The target is a fatty acid kinase subunit A-like middle domain-containing protein from the Terrabacteria group, possibly one domain of it: MKNRFDTQLLIEGHDLDEDVIHEGILNCAEGDCLLVVGDEDLIKVHYHTDTPWKVLEYAATQGDIHTIIIENMERQANGLHG

The starting binder is an antibody Fv: VH: QVQLQESGPGLVKPSETLSLTCTVSGFSVSGESWHWVRQAPGKGLEWLGVITEREKTYYNTPFTSRLTISVDTSKNQFSLKLSSVTAADTAVYYCARGDDGAFDHWGQGTLVTVSS VL: EIVLTQSPDFQSVTPKEKVTITCRASQSVIFLLHWYQQKPDQSPKLLIKHVDELESGIPSRFSGSGSGTDFTLTINSLEAEDAATYYCQQSNARPWTFGQGTKLEIK

The predicted pose of the binder on its target:
Amino acid sequence: MKNRFDTQLLIEGHDLDEDVIHEGILNCAEGDCLLVVGDEDLIKVHYHTDTPWKVLEYAATQGDIHTIIIENMERQANGLHG
Amino acid sequence: QVQLQESGPGLVKPSETLSLTCTVSGFSVSGESWHWVRQAPGKGLEWLGVITEREKTYYNTPFTSRLTISVDTSKNQFSLKLSSVTAADTAVYYCARGDDGAFDHWGQGTLVTVSS
Amino acid sequence: EIVLTQSPDFQSVTPKEKVTITCRASQSVIFLLHWYQQKPDQSPKLLIKHVDELESGIPSRFSGSGSGTDFTLTINSLEAEDAATYYCQQSNARPWTFGQGTKLEIK
């Protein structure tokens, strides 16, 4: 399985831009199923990647990150806790 | 194999518009980010701008009023137009594919000379 | 704008020596720092992305290290074909920027 980690988080801040953050995540980590939605104060990120720590490090430069959920989908597909 | 090739006039008169096209082969231009980078003779590399996978454009600060980057998916090409050129715009112009924030594929480069 | 300052600007080195090139950022670029090699009359070639991730086909004598503002490209046992100009580039903040370059000559 490629892009094993289902990576979700919120970015809270001000003057946030969906397009800037969308591109920034693509530039910092390979993955698929990227979703970046929100407004200038709060953005939700969803991404499948093998390097979720890169996503978190980048996102932390953009605002206050919280509600972070990272699950290993390869483990889940094998009936294990993800 | 991904290949990029710049094309366009090698000589442009001052105050006119420099226009270049990058032809992409071996890969679709859709869904990727595409950059222009230039290098004045004997000088370093200068990032000009990008058109992103979502077709958003971002330009280096000195070029925001003069630079246009666009994509033509039907021809599998992307383009650069730089208006109101001067001798300072004489450079080798490279097109490049963005990958993870780096440039993993580059065109061969084309020299553009701005001279009367 | 993030300014990348490379050191040294020039270096003349003997084959098989170890070479270290530094890149210092005016503000943090976290791990979004990349290295290129450019030989005369050629396009730049990506060597390393994200500080230390060696691109496919690049010899293992090239390595990178650093984080934040201070980064190093190392060439172990330099070969004659490594005579080139080397650039760092950051992608943490637009505009994306390059260092001024480090020219290596083989003696």

The site is mostly helical, with one stretch of the target running from E18 to C28 and another supplying K54, E57, Y58 and T61. Target A29 and E30 lie in a loop. Numbering is sequential along each chain, rather than following an antibody scheme. All structures and binding effects here come from computation and would have to be checked by experiment.

## Mutant 1: heavy-chain Y58

Problem: What does Y to F at heavy-chain position 58, in CDR-H2, do?

Solution: It is predicted to strengthen binding. The tyrosine only grazes target D19 and V20, whereas phenylalanine rests against both. Losing the hydroxyl probably lets the ring settle closer to the helix. This mutant becomes the working design, the basis for comparison until something scores above it.

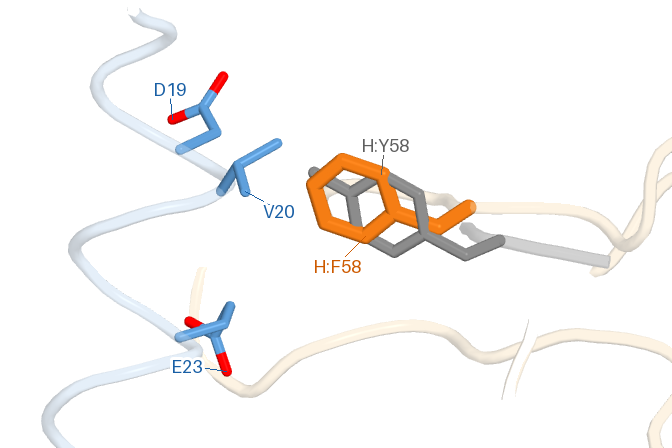
Y to F at heavy-chain position 58, with the old side chain gray, the new one orange, and target D19, V20 and E23 blue. Each close-up shows one of several predicted models, with close polar atoms joined by dashes; some don't hold up in repeat predictions, and the text doesn't count them.

## Mutant 2: heavy-chain R54

Problem: In the same loop, how does R to S at heavy-chain position 54 fare?

Solution: Computed binding goes down sharply. The arginine forms a salt bridge with target D19 and both hydrogen-bonds to and lies against target H22. The mutant cannot be placed reliably, but serine is presumably too short to replace those contacts, and it has no charge.

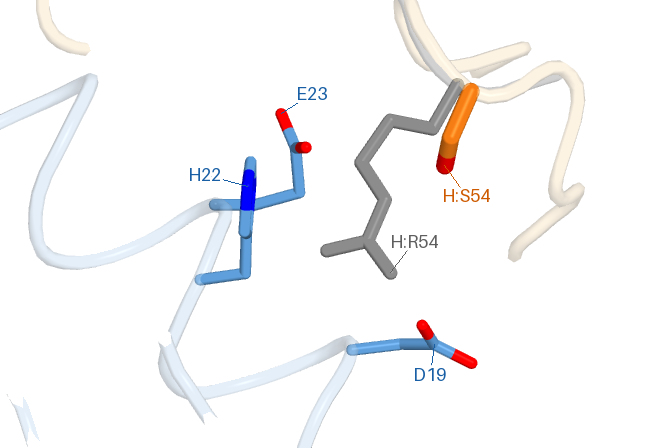
R to S at heavy-chain position 54, overlaid on the working design's pose, with target D19, H22 and E23.

## Mutant 3: heavy-chain E53

Problem: What follows from reversing the neighboring charge, E to K at heavy-chain position 53?

Solution: Predicted binding is about the same. The glutamate leans on target L26 but sits near the like-charged target E23. Lysine removes that repulsion, yet hardly reaches L26, and light-chain H50 loses its hydrogen bond to target K54. These effects may cancel, and the glutamate stays.

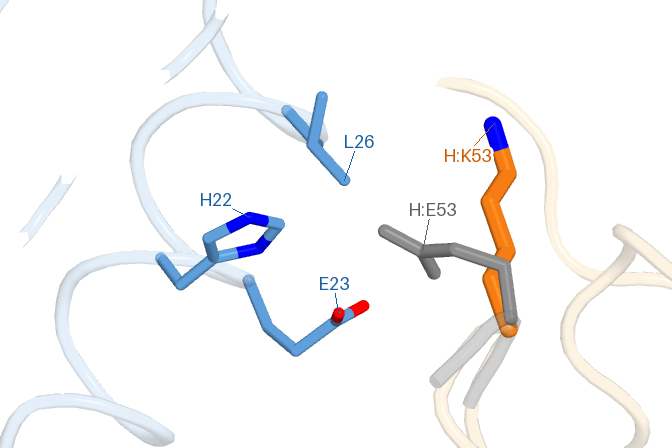
E to K at heavy-chain position 53, with target H22, E23 and L26.

## Mutant 4: light-chain F31

Problem: What happens in CDR-L1 with F to I at light-chain position 31?

Solution: The mutant scores far below the working design. The phenylalanine lies against target C28, K54 and E57, spanning both helical stretches. Isoleucine gives no dependable bound structure, which suggests that being hydrophobic is not enough here.

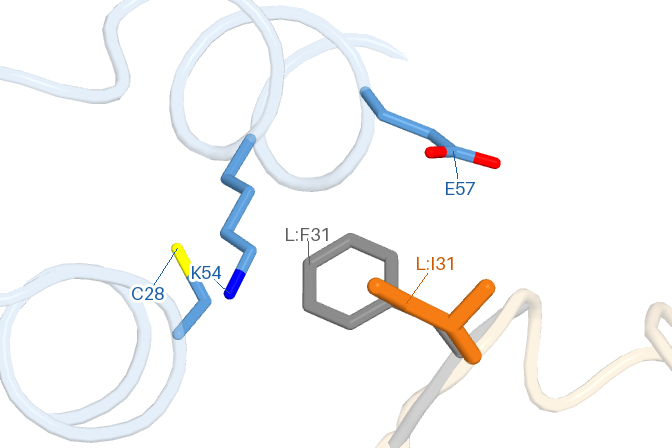
F to I at light-chain position 31, overlaid on the working design's pose, with target C28, K54 and E57.

## Mutant 5: heavy-chain R54

Problem: Which way does R to E at heavy-chain position 54 move the prediction?

Solution: Predicted binding is much weaker. The mutant's placement is uncertain, but glutamate would put a negative charge beside target D19, where arginine makes its salt bridge. Together with the serine result, this points to a need for a long, positive side chain.

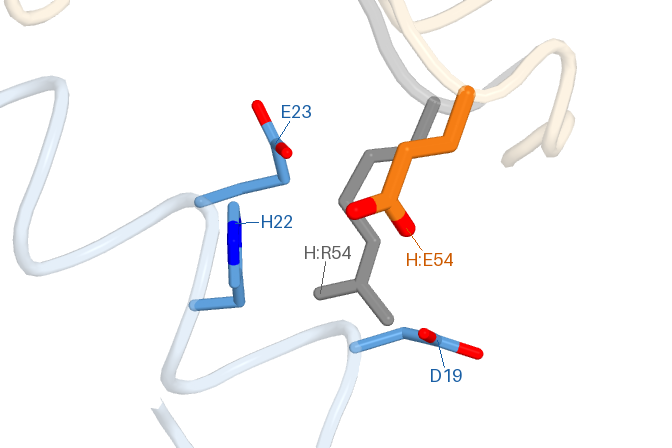
R to E at heavy-chain position 54, overlaid on the working design's pose, with target D19, H22 and E23.

## Mutant 6: light-chain F31

Problem: What should we expect from F to Q at light-chain position 31?

Solution: The substitution is predicted to weaken binding greatly. No trustworthy pose emerges. A flexible, polar amide is probably a poor replacement for the flat ring against target C28, K54 and E57.

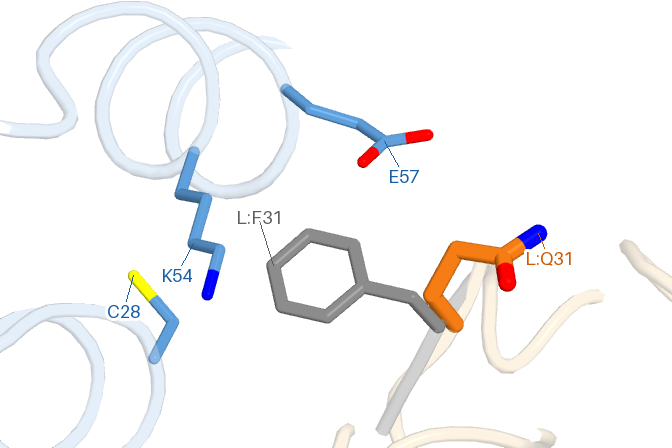
F to Q at light-chain position 31, beside target C28, K54 and E57.

## Mutant 7: heavy-chain S30

Problem: How does the design respond to S to I at heavy-chain position 30, in CDR-H1?

Solution: Computed binding is essentially unchanged. Neither residue keeps a steady contact with the target, so the added hydrophobic surface apparently has nothing to cover. The serine is retained.

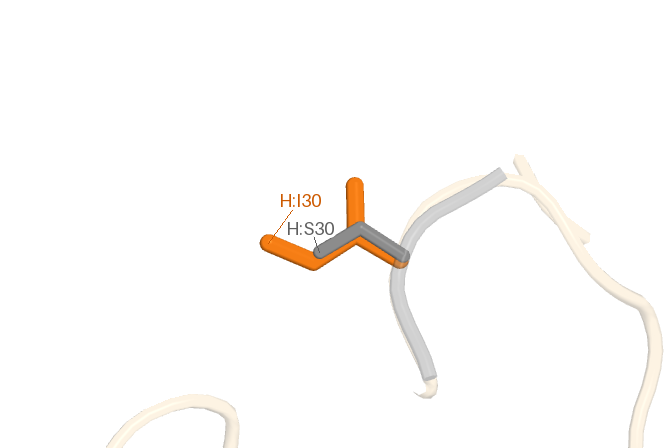
S to I at heavy-chain position 30, with no target residue near enough to draw.

## Mutant 8: heavy-chain E53

Problem: What does an uncharged side chain do, with E to M at heavy-chain position 53?

Solution: Computed binding goes down. Methionine keeps the contact with target L26 and removes the like charge near target E23, but the hydrogen bond from light-chain H50 to target K54 disappears. The lysine mutant loses that bond too without scoring lower, so the contacts do not fully explain this result.

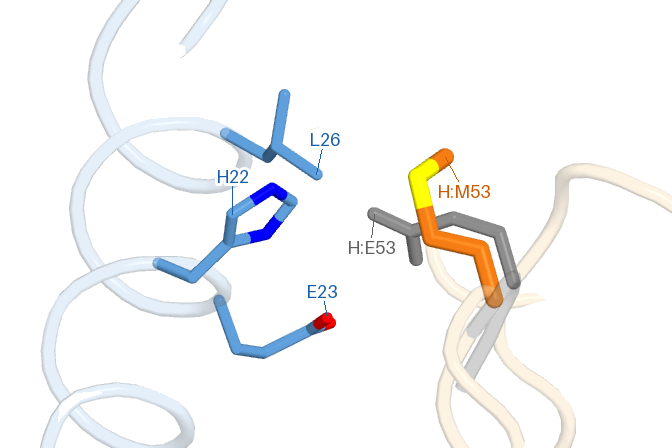
E to M at heavy-chain position 53, with target H22, E23 and L26.

## Mutant 9: light-chain F31

Problem: Where does F to K at light-chain position 31 rank?

Solution: It scores far below the working design. Lysine could in principle pair with target E57, but no reliable structure supports that pairing. It gives up the ring's packing and may also bring a positive charge close to target K54.

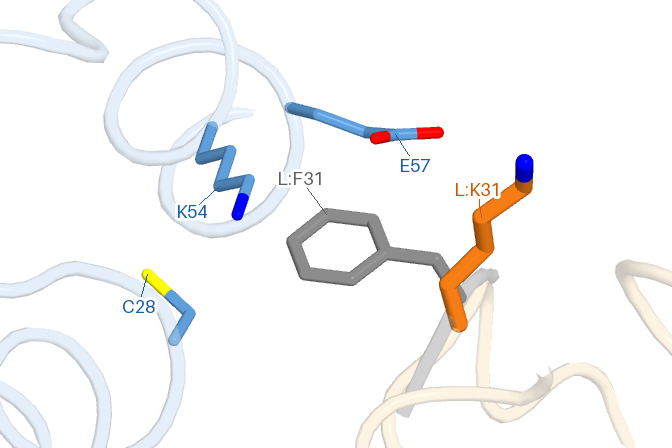
F to K at light-chain position 31, near target C28, K54 and E57.

## Mutant 10: light-chain N92

Problem: In CDR-L3, N to Q at light-chain position 92 adds one methylene group. What is the effect?

Solution: Predicted binding is far weaker. The asparagine only brushes target Y58 and T61, and the mutant has no well-defined pose. Such light contacts do not explain so large a loss, though there may be no room for a longer side chain.

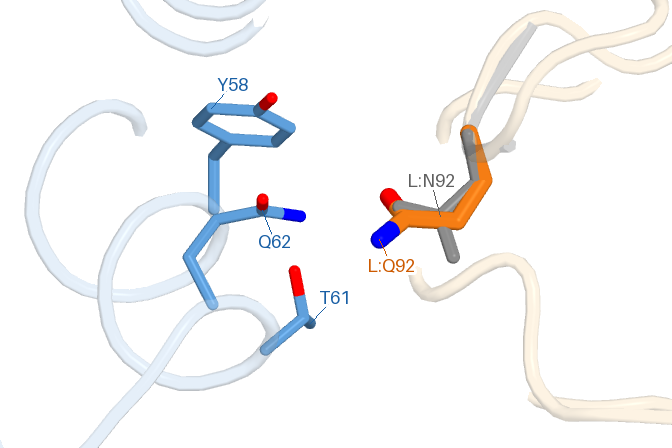
N to Q at light-chain position 92, overlaid on the working design's pose, with target Y58, T61 and Q62.

## Mutant 11: light-chain H50

Problem: What comes of a larger ring in CDR-L2, H to W at light-chain position 50?

Solution: Computed binding falls steeply. The histidine sits against target C28 and hydrogen-bonds to both target K54 and the backbone of target N27. Tryptophan leaves the complex poorly defined, probably because it is too bulky and cannot reproduce both bonds.

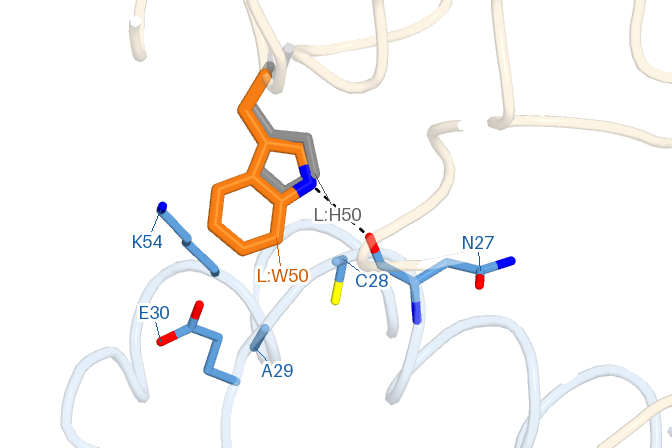
H to W at light-chain position 50, with target N27, C28, A29, E30 and K54.

## Mutant 12: light-chain F31

Problem: How does F to N at light-chain position 31 compare with the working design?

Solution: It is predicted to weaken binding severely. The bound arrangement is again uncertain. Small, polar asparagine seems unable to cover the surface that phenylalanine spans across target C28, K54 and E57.

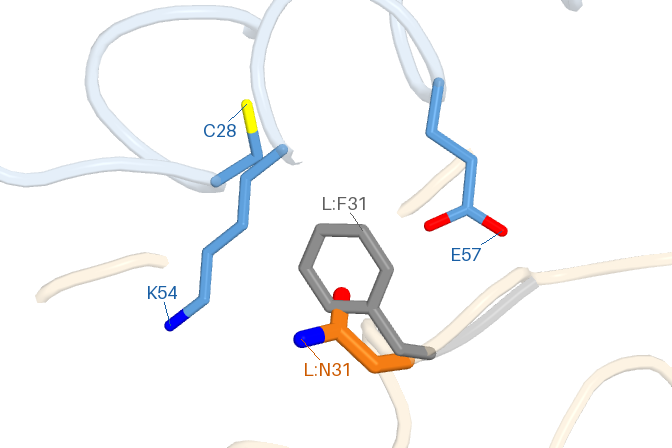
F to N at light-chain position 31, with target C28, K54 and E57.

## Mutant 13: heavy-chain D100

Problem: Turning to CDR-H3, what does D to L at heavy-chain position 100 do?

Solution: Computed binding goes up. The aspartate holds a negative charge near target E30, whereas leucine nestles against target A29 and E30. Relief of repulsion and new packing plausibly both contribute. The leucine joins heavy-chain F58 in the working design.

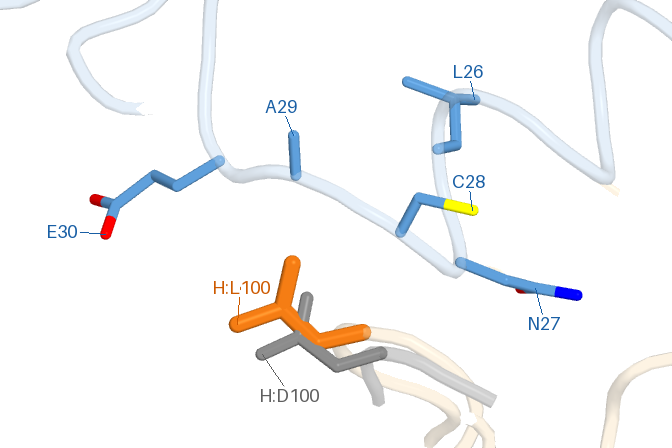
D to L at heavy-chain position 100, with target L26 through E30.

## Mutant 14: light-chain R94

Problem: What results from R to F at light-chain position 94, in CDR-L3?

Solution: Predicted binding is much stronger. The arginine forms a salt bridge with target E23, and phenylalanine packs against that same residue. A backbone hydrogen bond between heavy-chain G101 and target N27, residues also linked in the starting design, is regained. Salt bridges pay a price for shedding water, so the ring may offer the better trade and seat the loops more snugly. The substitution is carried forward.

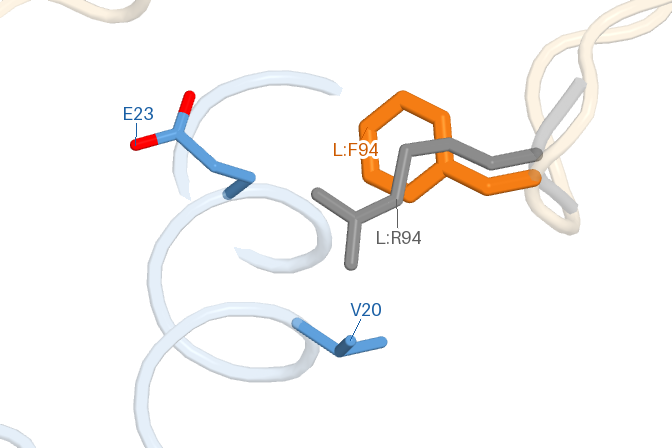
R to F at light-chain position 94, with target V20 and E23.

## Mutant 15: light-chain L32

Problem: What happens when a branch point moves in CDR-L1, with L to I at light-chain position 32?

Solution: The mutant scores about level with the working design. Both isomers touch target C28. The hydrogen bond from light-chain H50 to target K54 is lost at no clear cost, and the leucine stays.

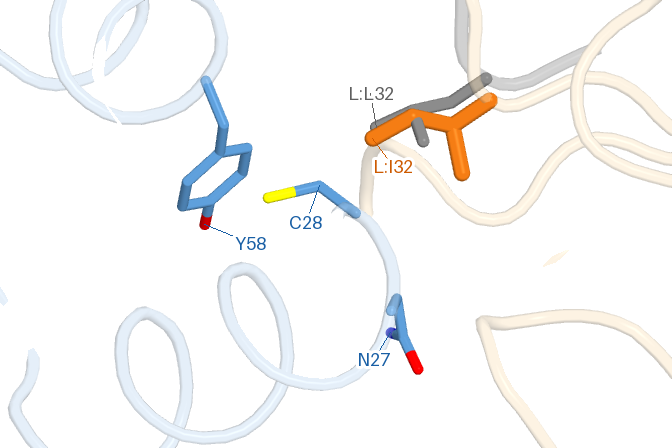
L to I at light-chain position 32, with target N27, C28 and Y58.

## Mutant 16: light-chain F31

Problem: In the current working design, how does F to V at light-chain position 31 fare?

Solution: Predicted binding is weaker. Of the ring's partners, target C28, K54 and E57, valine just skims E57, and light-chain H50 loses its bond to K54. Valine probably lacks the reach. The loss is milder than with isoleucine, but the working design has changed in between, so valine need not be the better residue.

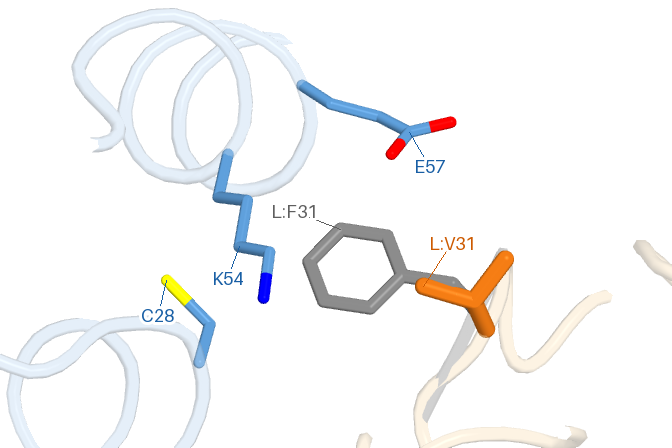
F to V at light-chain position 31, beside target C28, K54 and E57.

## Mutant 17: heavy-chain G101

Problem: What is the effect of G to T at heavy-chain position 101, in CDR-H3?

Solution: Computed binding goes down by a wide margin. The glycine makes a backbone hydrogen bond to target N27, and the mutant cannot be positioned with confidence. A branched side chain may crowd this close approach or distort the loop.

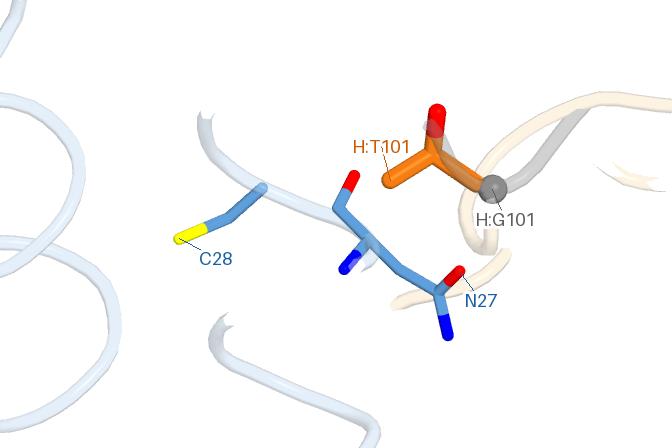
G to T at heavy-chain position 101, overlaid on the working design's pose, with target N27 and C28.

## The final design

Mutant 14 is the best overall, with far stronger predicted binding than the start and a confidently modelled interface. It carries Y to F at heavy-chain position 58, D to L at heavy-chain position 100 and R to F at light-chain position 94.

Its sequence is: VH: QVQLQESGPGLVKPSETLSLTCTVSGFSVSGESWHWVRQAPGKGLEWLGVITEREKTFYNTPFTSRLTISVDTSKNQFSLKLSSVTAADTAVYYCARGDLGAFDHWGQGTLVTVSS VL: EIVLTQSPDFQSVTPKEKVTITCRASQSVIFLLHWYQQKPDQSPKLLIKHVDELESGIPSRFSGSGSGTDFTLTINSLEAEDAATYYCQQSNAFPWTFGQGTKLEIK

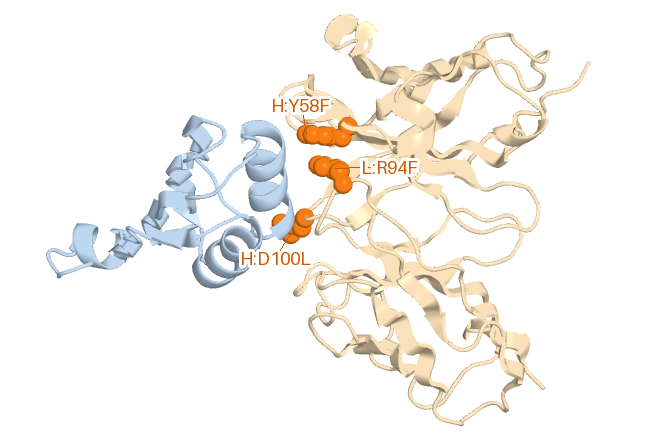
The whole final complex, with the target pale blue, the binder pale orange and side chains that differ from the start as orange spheres.

## What this target wants from a binder

Although the site is rich in acidic residues, the predictions favor nonpolar packing over much of it. That means phenylalanine at heavy-chain 58 against target D19 and V20, leucine at heavy-chain 100 against target A29 and E30, and phenylalanine at light-chain 94 against target E23. At light-chain 31, phenylalanine scores above every aliphatic, polar or charged replacement tried.

The favored polar anchors are heavy-chain R54, which in the final design reaches target D19, H22 and E23, and the compact light-chain H50, between target N27 and K54. Heavy-chain 30 and light-chain 32 tolerate isoleucine without gain, while heavy-chain 53 accepts glutamate or lysine better than methionine.

The predictions argue against removing the ring at light-chain 31, shortening or reversing the charge of heavy-chain R54, and leaving an acid at heavy-chain 100. They also disfavor the added bulk tried at light-chain H50, light-chain N92 and heavy-chain G101.